Computed mutational trials of an antibody Fv against the cell division protein SepF

The target was the cell division protein SepF, and the binder was an antibody Fv made of a heavy and a light chain. Both the structures and the binding effects described here were computed, with each effect judged from a predicted model of the complex, and nothing was measured.

Target sequence, SepF: MFNKIFSKKKEEEPKIEEFTEVPQEEEGKKVNIMIEKLEGLVDTDPIIKKVKEGNIVLAHIKNLRENNMEELKQSIGKIRTYTANMKGDVVGVGDEWLVVAPPSVEIKRN

Starting Fv, with each chain numbered sequentially from its own first residue: VH: EVQLVESGGGLIQPGGSLRLSCVVSGFNIKFYEMSWIRQAPGKGLEWVSVIIPFGIDVYADSVKGRFTISRDSSQNTLYLQMNSLRAEDTAVYYCAREQGGLDAWGQGTLVTVSS VL: DIQMTQSPSPLSASVGDRVTITCQASQDIGNLLNWYQQKPGKAPKLLIHDADELHAGVPSRFSGSGSGTDFTFTISSLQPEDIATYYCQQSVLFYTTFGGGTKVEIK

Predicted complex (target, then binder):
């Protein structure tokens, strides 16, 4: 059983979880990472909507790449356009994943 | 620190072929959209081609079927294979990186297509 | 095909003048419009992306505005080093198009 360590204030005391009452608003600090499949143009609107709502989306593109490269081009183009309009970011990772981030998230490329 | 260097330009006869290279440093080419843009002498900028994630390539109508964009991520190098060259392909060719617009460009390499 | 019409070209102005260049798209491109500066013999430089976002290191006298089909680029106080040709560029769906350019000269 481990000690809970709540630091509260900055340097003087770290914030520690308070269990005498539920801290209200930590829910607004969580960013969801949503794992989705991009299998056609019909999947692009749901992905864009989730990114507009502040979520990071990891879209698996393998099936679409293997089955219809032209539809993959159109789908990625649409996602990129709408993501750029909202000041978000998009990057391909590995051979199979498209990462789509809202403006509140920075993708670091090293 | 970000640097792009084009090479492979020169004088070629119509119908000939030429391959341009763009060696990049300061970033990993595999994480970016990379483009070729050209500029005929005294003229404006014309986009030629882009390579995007998963090996997807896109071309301007004026070069479709004649030009091929590619990259070698292990060498951090972008290529443009130009076949069936025409006089109207004469231009300075730039490679450029996309990150919130074309934020980094090479100095260009001149391709002259003339009899 | 999305066509970009850029005006005026050319443009002459005095040091300190406010310079305005417009770019018009043949269809709605949202905010997907970029502005570039090119000096003779050199590669273009990105000034503004996504209609109104100033690229890092670009002087604040440069600005952009607009959305849809009509876009404006402004130099609030023209400096001698701003002599260049300026290009707009749309980037919808990877099929990018540049405007014809506006050559800015000091009179």
């Amino acid at each position: 059983m481990f000690n809970k360590i709540f630091s509260k204030k900055k340097e003087e005391e770290p914030k520690i979880e308070e269990f005498t009452e539920v801290p209200q608003e930590e829910e607004g600090k969580k960013v969801n990472i949503m794992i989705e499949k991009l299998e056609g143009l019909v999947d692009t609107d749901p992905i864009i909507k989730k990114v507009k709502e502040g979520n990071i989306v990891l879209a698996h593109i393998k099936n679409l790449r293997e089955n219809n490269m032209e539809e993959l081009k159109q789908s990625i183009g649409k996602i990129r356009t709408y993501t750029a309009n909202m000041k978000g970011d998009v990057v391909g990772v590995g051979d199979e994943w498209l990462v789509v981030a809202p403006p509140s998230v920075e993708i670091k490329r090293n | 620190e970000v640097q792009l260097v084009e090479s492979g330009g020169g004088l070629i006869q119509p119908g000939g072929s030429l391959r341009l290279s763009c060696v990049v440093s300061g970033f990993n080419i595999k994480f970016y959209e990379m483009s070729w843009i050209r500029q005929a002498p005294g003229k404006g900028l014309e986009w030629v081609s882009v390579i995007i994630p998963f090996g997807i390539d896109v071309y301007a109508d004026s070069v479709k079927g004649r030009f091929t964009i590619s990259r070698d991520s292990s060498q951090n190098t972008l290529y443009l294979q130009m076949n069936s060259l025409r006089a109207e392909d004469t231009a300075v060719y730039y490679c450029a990186r996309e990150q919130g617009g074309l934020d980094a460009w090479g100095q260009g390499t001149l391709v002259t297509v003339s009899s | 095909d999305i066509q970009m019409t850029q005006s005026p070209s050319p443009l002459s102005a005095s040091v300190g003048d406010r310079v305005t260049i417009t770019c018009q798209a043949s269809q709605d491109i949202g905010n997907l419009l970029n502005w570039y500066q090119q000096k003779p013999g050199k590669a273009p430089k990105l000034l503004i992306h996504d209609a109104d976002e100033l690229h890092a290191g670009v002087p604040s006298r440069f600005s952009g505005s607009g959305s849809g089909t009509d876009f404006t680029f402004t130099i609030s106080s023209l400096q001698p080093e701003d002599i260049a040709t300026y290009y707009c560029q749309q980037s919808v769906l990877f099929y990018t198009t540049f405007g014809g350019g506006t050559k800015v000269e000091i009179k």

Trial 1 combined two mutations in CDR-H1 of the heavy chain, phenylalanine 31 to histidine and tyrosine 32 to asparagine. The pair was predicted to bind worse than the parent sequence, which was kept. In the parent, heavy Phe31 and Tyr32 both lay against Arg109 near the end of the target chain, and the backbone of Phe31 also hydrogen-bonded to it. Neither His31 nor Asn32 held a steady contact with the target, and heavy Phe54 lost its contact with target Glu96. The smaller, more polar side chains may simply have covered Arg109 less well.

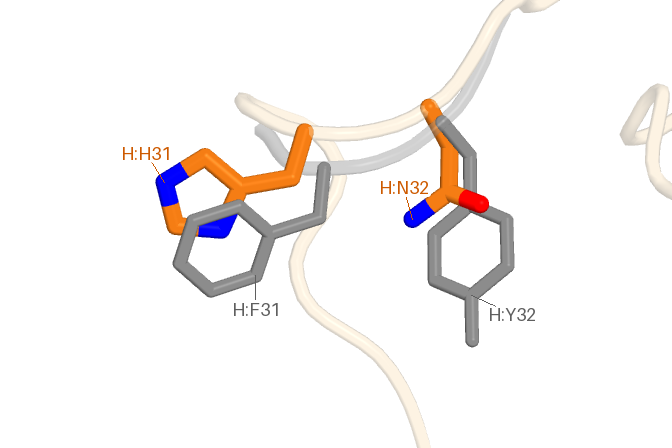
Heavy phenylalanine 31 to histidine and tyrosine 32 to asparagine, with the old binder laid onto the new pose, old side chains in gray and new ones in orange; target residues would be blue, but none is close enough to be drawn. Dashes in these pictures mark polar contacts in a single prediction; the text goes by what most predictions agree on, which may be fewer bonds.

Trial 2 paired heavy tyrosine 32 to histidine, in CDR-H1, with light phenylalanine 94 to isoleucine, in CDR-L3. It underperformed the parent sequence in silico, so neither mutation was carried forward. His32 stayed against target Arg109, much as Tyr32 had. The larger change was in the light chain, where Phe94 had covered Ile76, Gly77 and Arg80 on the target's helical face. Ile94 made only slight contact with Gly77 and Arg80. The loss of an aromatic ring there is a plausible cause, although the two mutations were not tested apart.

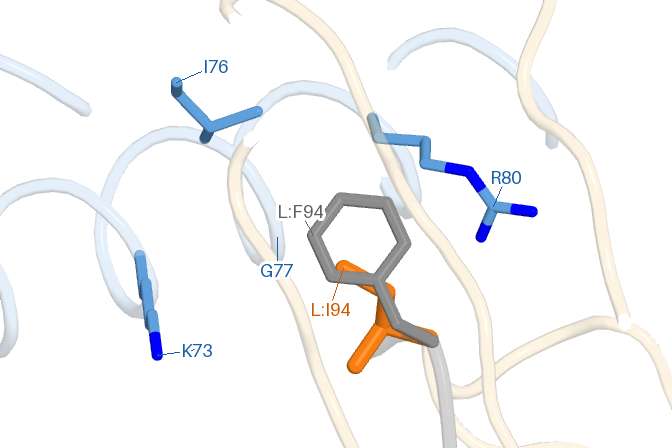
Light phenylalanine 94 to isoleucine, with target residues Lys73, Ile76, Gly77 and Arg80.

Trial 3 brought together four mutations: heavy glutamate 33 to proline, heavy aspartate 57 to glycine, light leucine 32 to tyrosine and light phenylalanine 94 to isoleucine. The predicted effect was strongly negative, and the parent sequence stood. In the parent, heavy Glu33 formed a salt bridge with target Arg80 and heavy Asp57 formed one with target Lys73, while light Leu32 rested on Ala84 and Asn85. The model of the mutant was too uncertain for its contacts to be read. Removing two acidic side chains that faced basic target residues probably did not help, but no single mutation can be blamed.

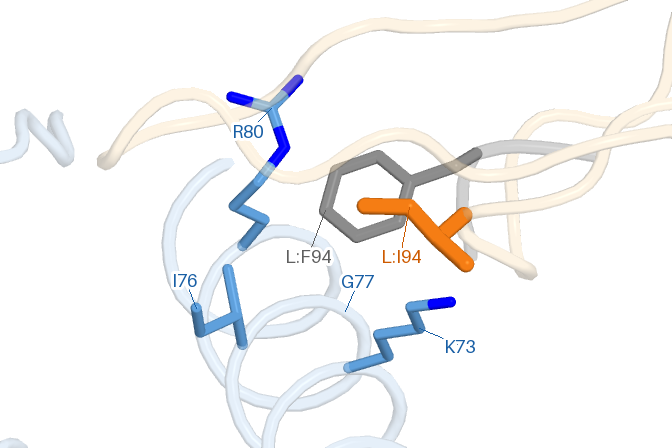
Light phenylalanine 94 to isoleucine, with target residues Lys73, Ile76, Gly77 and Arg80.

Trial 4 tested heavy glutamate 33 to glycine on its own. This mutation was predicted to destabilize the complex, and Glu33 was retained. The glutamate, in CDR-H1, had lain against target Arg80 and formed a salt bridge with it. The mutant's placement was not predicted reliably, so its new contacts are unknown. Glycine has no side chain with which to reach Arg80, which may explain the decline.

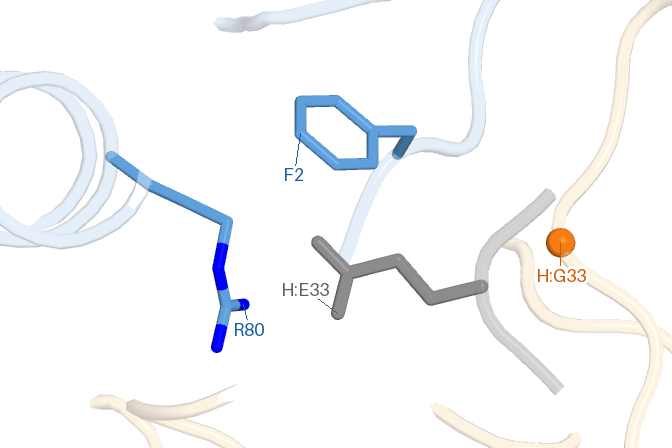
Heavy glutamate 33 to glycine, with target residues Phe2 and Arg80.

Trial 5 returned to CDR-H1 with heavy phenylalanine 31 to methionine and heavy tyrosine 32 to arginine. Together they were expected to hurt binding badly, and the parent sequence was unchanged. Phe31 and Tyr32 had both sat against target Arg109. No dependable model of the double mutant emerged, so the fate of those contacts cannot be described. Arg32 would place a positive charge near the positive Arg109, and that repulsion is a possible reason, though the methionine was never separated from it.

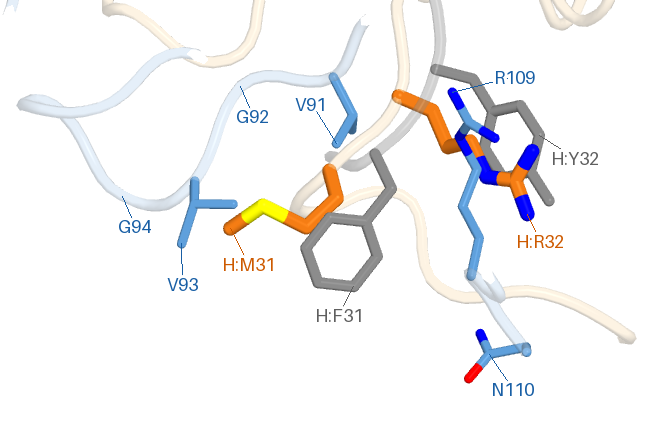
Heavy phenylalanine 31 to methionine and tyrosine 32 to arginine, with target residues Val91, Gly92, Val93, Gly94, Arg109 and Asn110.

Trial 6 changed heavy proline 53 to methionine, in CDR-H2. It outperformed the parent sequence in silico and became the new parent. Pro53 had touched only Gly92, on a target strand. Met53 kept that contact and added Ile76, Val90 and Leu98, all nonpolar residues. Light Phe94 also gained a contact with Lys73, while heavy Phe54 lost one with Glu96. The longer nonpolar side chain of methionine probably suited this greasy patch better than the compact proline.

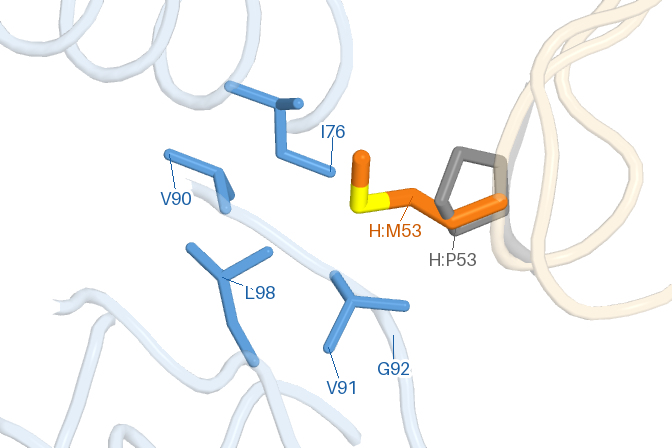
Heavy proline 53 to methionine, with target residues Ile76, Val90, Val91, Gly92 and Leu98.

Trial 7 joined heavy asparagine 28 to proline, in CDR-H1, with light asparagine 31 to isoleucine, in CDR-L1. The pair was predicted to stabilize the complex, and both mutations were carried forward. Heavy Asn28 had made only marginal contact with target Asn110, whereas Pro28 rested firmly against it. Light Ile31 kept the backbone hydrogen bond to target Asn85 and added side-chain contact with Asn85 and Lys87. The greater nonpolar bulk of isoleucine may account for that added contact, but the benefit cannot be divided between the two chains.

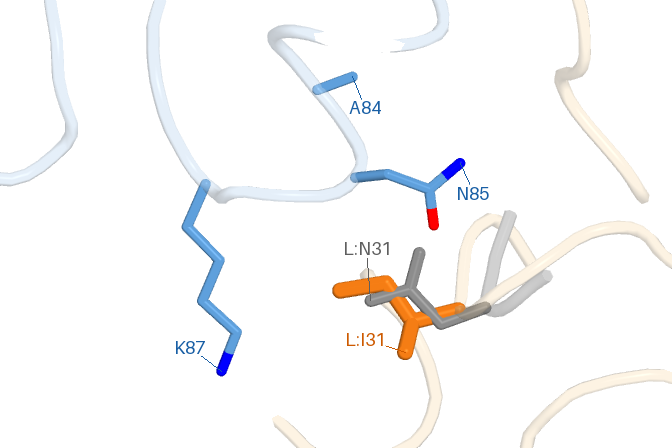
Light asparagine 31 to isoleucine, with target residues Ala84, Asn85 and Lys87.

Trial 8 changed light leucine 32 to methionine, in CDR-L1. It was predicted to bind worse than the parent sequence, and leucine stayed. Leu32 had nestled against Thr81, Ala84 and Asn85 on a target helix. Met32 kept the first two contacts and lost Asn85. Since both side chains are nonpolar, the difference probably lies in shape rather than polarity, and the small change in contacts explains the result only in part.

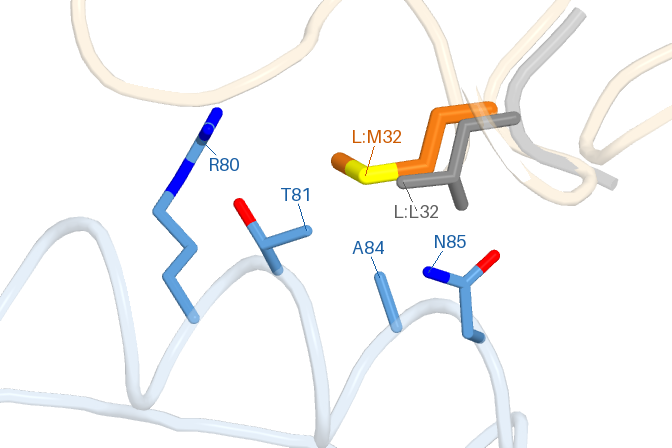
Light leucine 32 to methionine, with target residues Arg80, Thr81, Ala84 and Asn85.

Trial 9 changed heavy methionine 53, by now part of the parent sequence, to leucine. The predicted effect was negative, and methionine was kept. Met53 had reached Ile76, Val90, Gly92 and Leu98, but Leu53 touched only Val91. Both residues are nonpolar, so a greasy character alone does not seem to be enough here. Leucine's shorter side chain may not span the same patch.

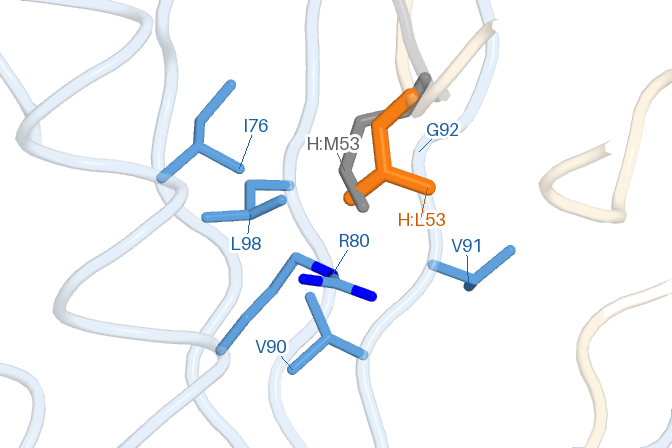
Heavy methionine 53 to leucine, with target residues Ile76, Arg80, Val90, Val91, Gly92 and Leu98.

Trial 10 made four mutations at once: heavy phenylalanine 31 to methionine, heavy methionine 53 to alanine, heavy phenylalanine 54 to leucine and light leucine 32 to arginine. The set underperformed the parent sequence by a wide margin in silico, and none of it was kept. Met31 held on to Arg109 but lost Val91, and Ala53 only grazed Gly92 and Leu98. Leu54 gained a backbone hydrogen bond to Arg65 yet gave up Ile76, Trp97 and Leu98. Light Arg32 retained only Ala84, while heavy Asp57 gained a backbone hydrogen bond to Lys73. A broad loss of nonpolar contact is the likeliest reason, with the individual shares unknown.

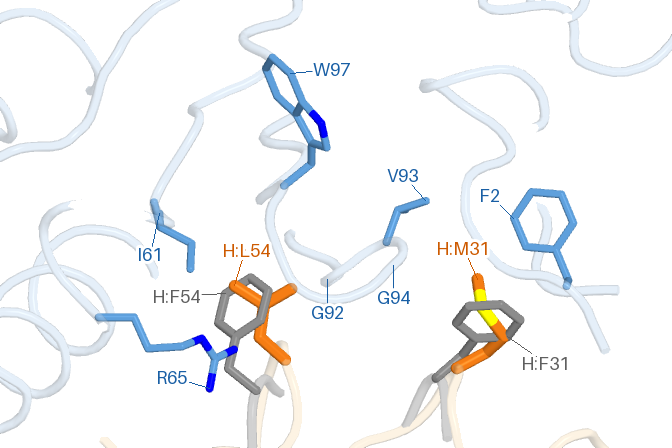
Heavy phenylalanine 54 to leucine and phenylalanine 31 to methionine, with target residues Phe2, Ile61, Arg65, Gly92, Val93, Gly94 and Trp97.

Trial 11 changed heavy glutamate 33 to glutamine. The predicted effect was neutral, and the parent sequence kept its glutamate. Glu33 had both contacted target Arg80 and formed a salt bridge with it, whereas Gln33 made only slight contact. Glutamine matches glutamate in size and remains polar but carries no charge, so the salt bridge may matter less than it appears. The contacts alone do not show what made up for its loss.

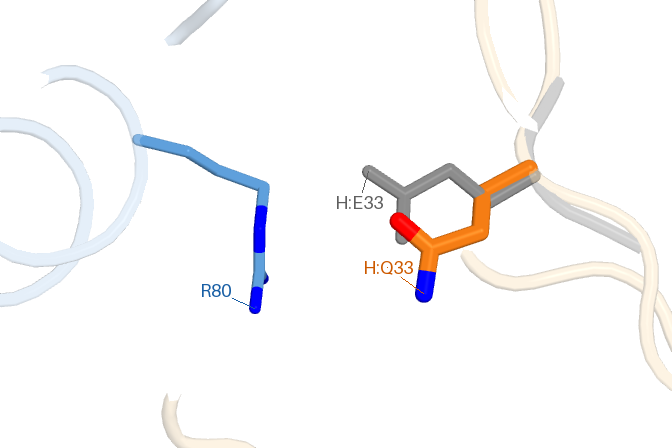
Heavy glutamate 33 to glutamine, with target residue Arg80.

Trial 12 combined four heavy-chain mutations: phenylalanine 31 to leucine, aspartate 57 to threonine, valine 58 to aspartate and glycine 101 to tyrosine. The set was expected to help, and all four entered the new parent sequence. Leu31 preserved Phe31's contacts with Val91 and Arg109, including the backbone hydrogen bond to Arg109. In CDR-H2, residues 57 and 58 had made only slight contact with target Lys73. Thr57 now gave it a backbone hydrogen bond, and Asp58 lay against it and formed a salt bridge. Tyr101, in CDR-H3, had no steady target contact, though nearby Gln99 gained one with Arg109. The new opposite charge beside Lys73 is a reasonable explanation, but the mutations were not tested singly.

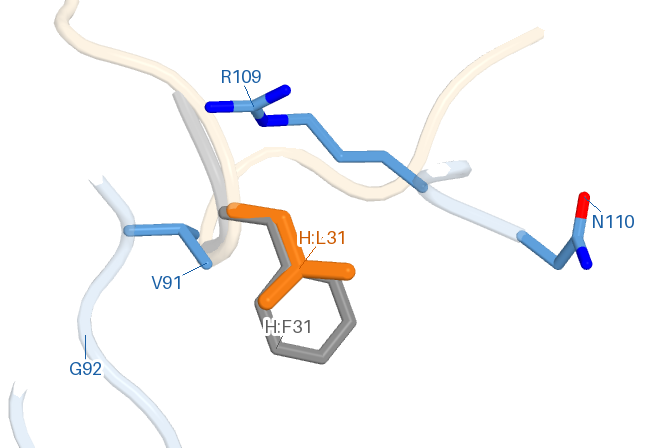
Heavy phenylalanine 31 to leucine, with the old binder laid onto the new pose and target residues Val91, Gly92, Arg109 and Asn110.

Trial 13 tested heavy leucine 31 to asparagine and glutamine 99 to arginine together with light valine 92 to alanine and leucine 93 to threonine. It was predicted to bind about as well as the parent sequence, which was retained. Asn31 made only slight contact with Arg109 and Asn110. Arg99 formed a salt bridge with target Asp89 but also sat close to the like-charged Arg109. Light Ala92 gained a backbone hydrogen bond to Thr81. Thr93 lost all of Leu93's steady contacts, which had included Phe2, Ile5, Phe6 and Gly77, and heavy Glu33 and Met53 loosened against Arg80 and Val90. The new salt bridge may have offset some of the lost nonpolar contact.

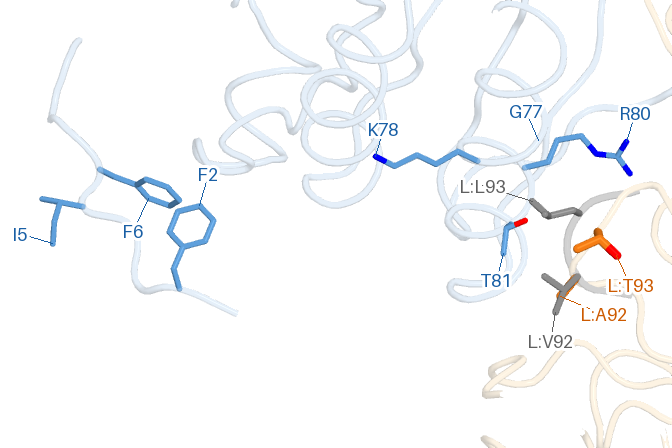
Light leucine 93 to threonine and valine 92 to alanine, with target residues Phe2, Ile5, Phe6, Gly77, Lys78, Arg80 and Thr81.

Trial 14 paired heavy glutamine 99 to arginine, in CDR-H3, with light threonine 96 to phenylalanine, in CDR-L3. There was no clear predicted change, and the parent sequence remained in place. Gln99 had rested on target Arg109. Arg99 instead formed a salt bridge with Asp89 while remaining near Arg109. Light Phe96 came only marginally close to Arg80, where Thr96 had made no steady contact. Attraction to Asp89 and repulsion from Arg109 may roughly have cancelled.

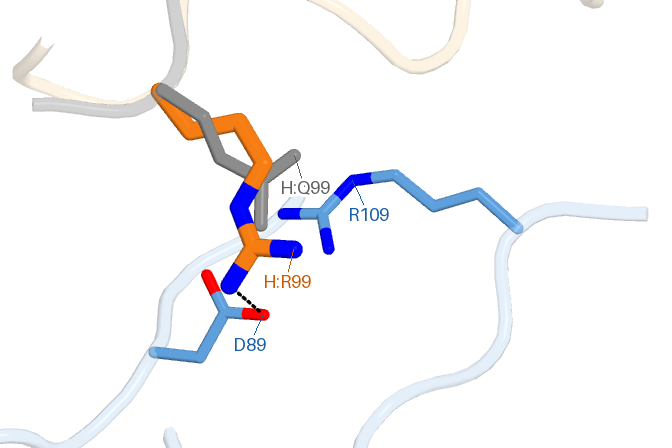
Heavy glutamine 99 to arginine, with target residues Asp89 and Arg109.

Trial 15 changed heavy proline 28 to threonine, in CDR-H1. In silico it neither outperformed nor underperformed the parent sequence, so proline was kept. Pro28 had lain against target Asn110. Thr28 replaced that contact with hydrogen bonds to the backbone of Asn110, one from its own backbone and one from its side chain. Polar and nonpolar contact may be roughly interchangeable here.

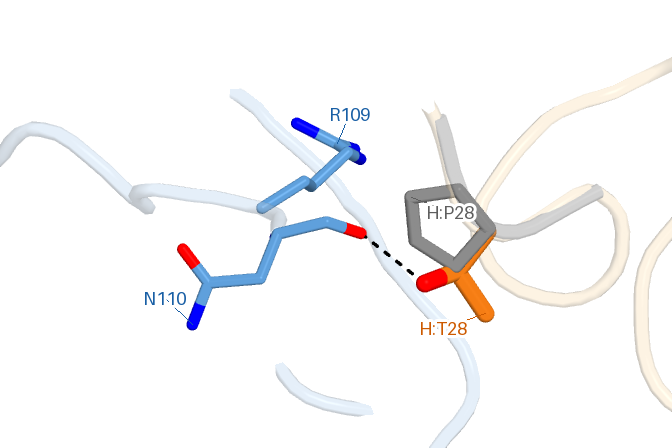
Heavy proline 28 to threonine, with target residues Arg109 and Asn110.

Trial 16 combined heavy phenylalanine 54 to glycine with heavy aspartate 58 to glutamate, both in CDR-H2. The pair was predicted to destabilize the complex severely, and the parent sequence was retained. Phe54 had covered Ile61, Ile76, Gly92, Asp95, Trp97 and Leu98. Gly54 kept none of these and made only a backbone hydrogen bond to Arg65. Glu58 preserved the salt bridge with Lys73 but not the closer contact, and heavy Met53 lost Val91. The missing aromatic side chain is the likelier cause, though glutamate 58 was not tested alone.

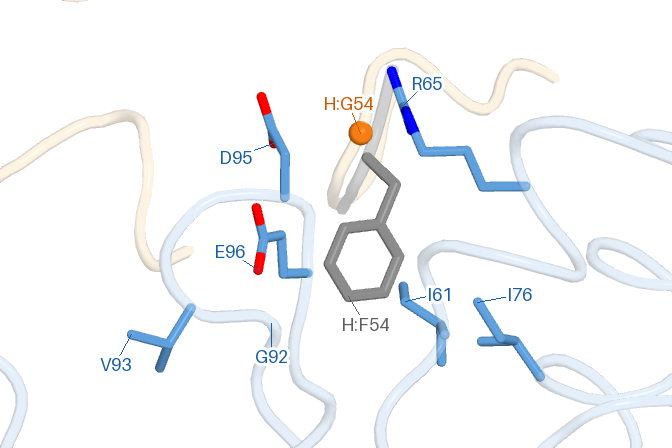
Heavy phenylalanine 54 to glycine, with target residues Ile61, Arg65, Ile76, Gly92, Val93, Asp95 and Glu96.

The best design overall was therefore the parent sequence set in trial 12. It carries Pro28, Leu31, Met53, Thr57, Asp58 and Tyr101 in the heavy chain and Ile31 in the light chain. It was predicted to bind far better than the starting Fv, with a confidently modelled interface.

Best design, heavy and light chains: VH: EVQLVESGGGLIQPGGSLRLSCVVSGFPIKLYEMSWIRQAPGKGLEWVSVIIMFGITDYADSVKGRFTISRDSSQNTLYLQMNSLRAEDTAVYYCAREQGYLDAWGQGTLVTVSS VL: DIQMTQSPSPLSASVGDRVTITCQASQDIGILLNWYQQKPGKAPKLLIHDADELHAGVPSRFSGSGSGTDFTFTISSLQPEDIATYYCQQSVLFYTTFGGGTKVEIK

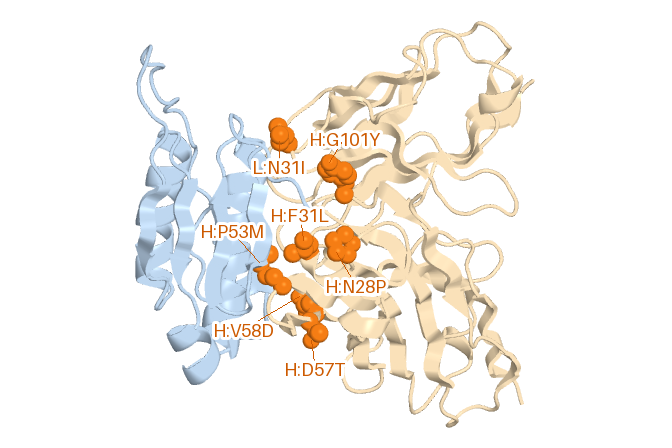
The whole complex of the best design, with the target in pale blue, the binder in pale orange and the side chains that differ from the start as orange spheres.

Taken together, the predictions favor a binder that fills SepF's nonpolar patch from CDR-H2. Heavy position 53 favored a long, flexible nonpolar side chain: methionine outperformed proline and leucine in direct comparisons, and alanine appeared only in a failed combination. Heavy position 54 appears to need a large aromatic, since leucine and glycine both occurred in sets that fell far behind. Light position 32 favored leucine over methionine, and light position 94 probably favors phenylalanine, although isoleucine was tried there only alongside other mutations.

Around this patch, the target presents basic residues. An acidic side chain at heavy position 58 is a sensible match for Lys73, and light Asp52 and Glu53, never varied, form salt bridges with Lys87. At heavy position 33, facing Arg80, a polar side chain of glutamate's size seems sufficient, while glycine should be avoided. Near Arg109, heavy position 31 tolerated leucine, and tyrosine 32 is best kept, because every replacement occurred in a losing combination. Heavy position 28 accepted proline or threonine equally, and arginine at heavy position 99 brought no predicted gain. The main things to avoid are shortened side chains over the nonpolar patch and, more tentatively, added positive charge at heavy position 32 or light position 32.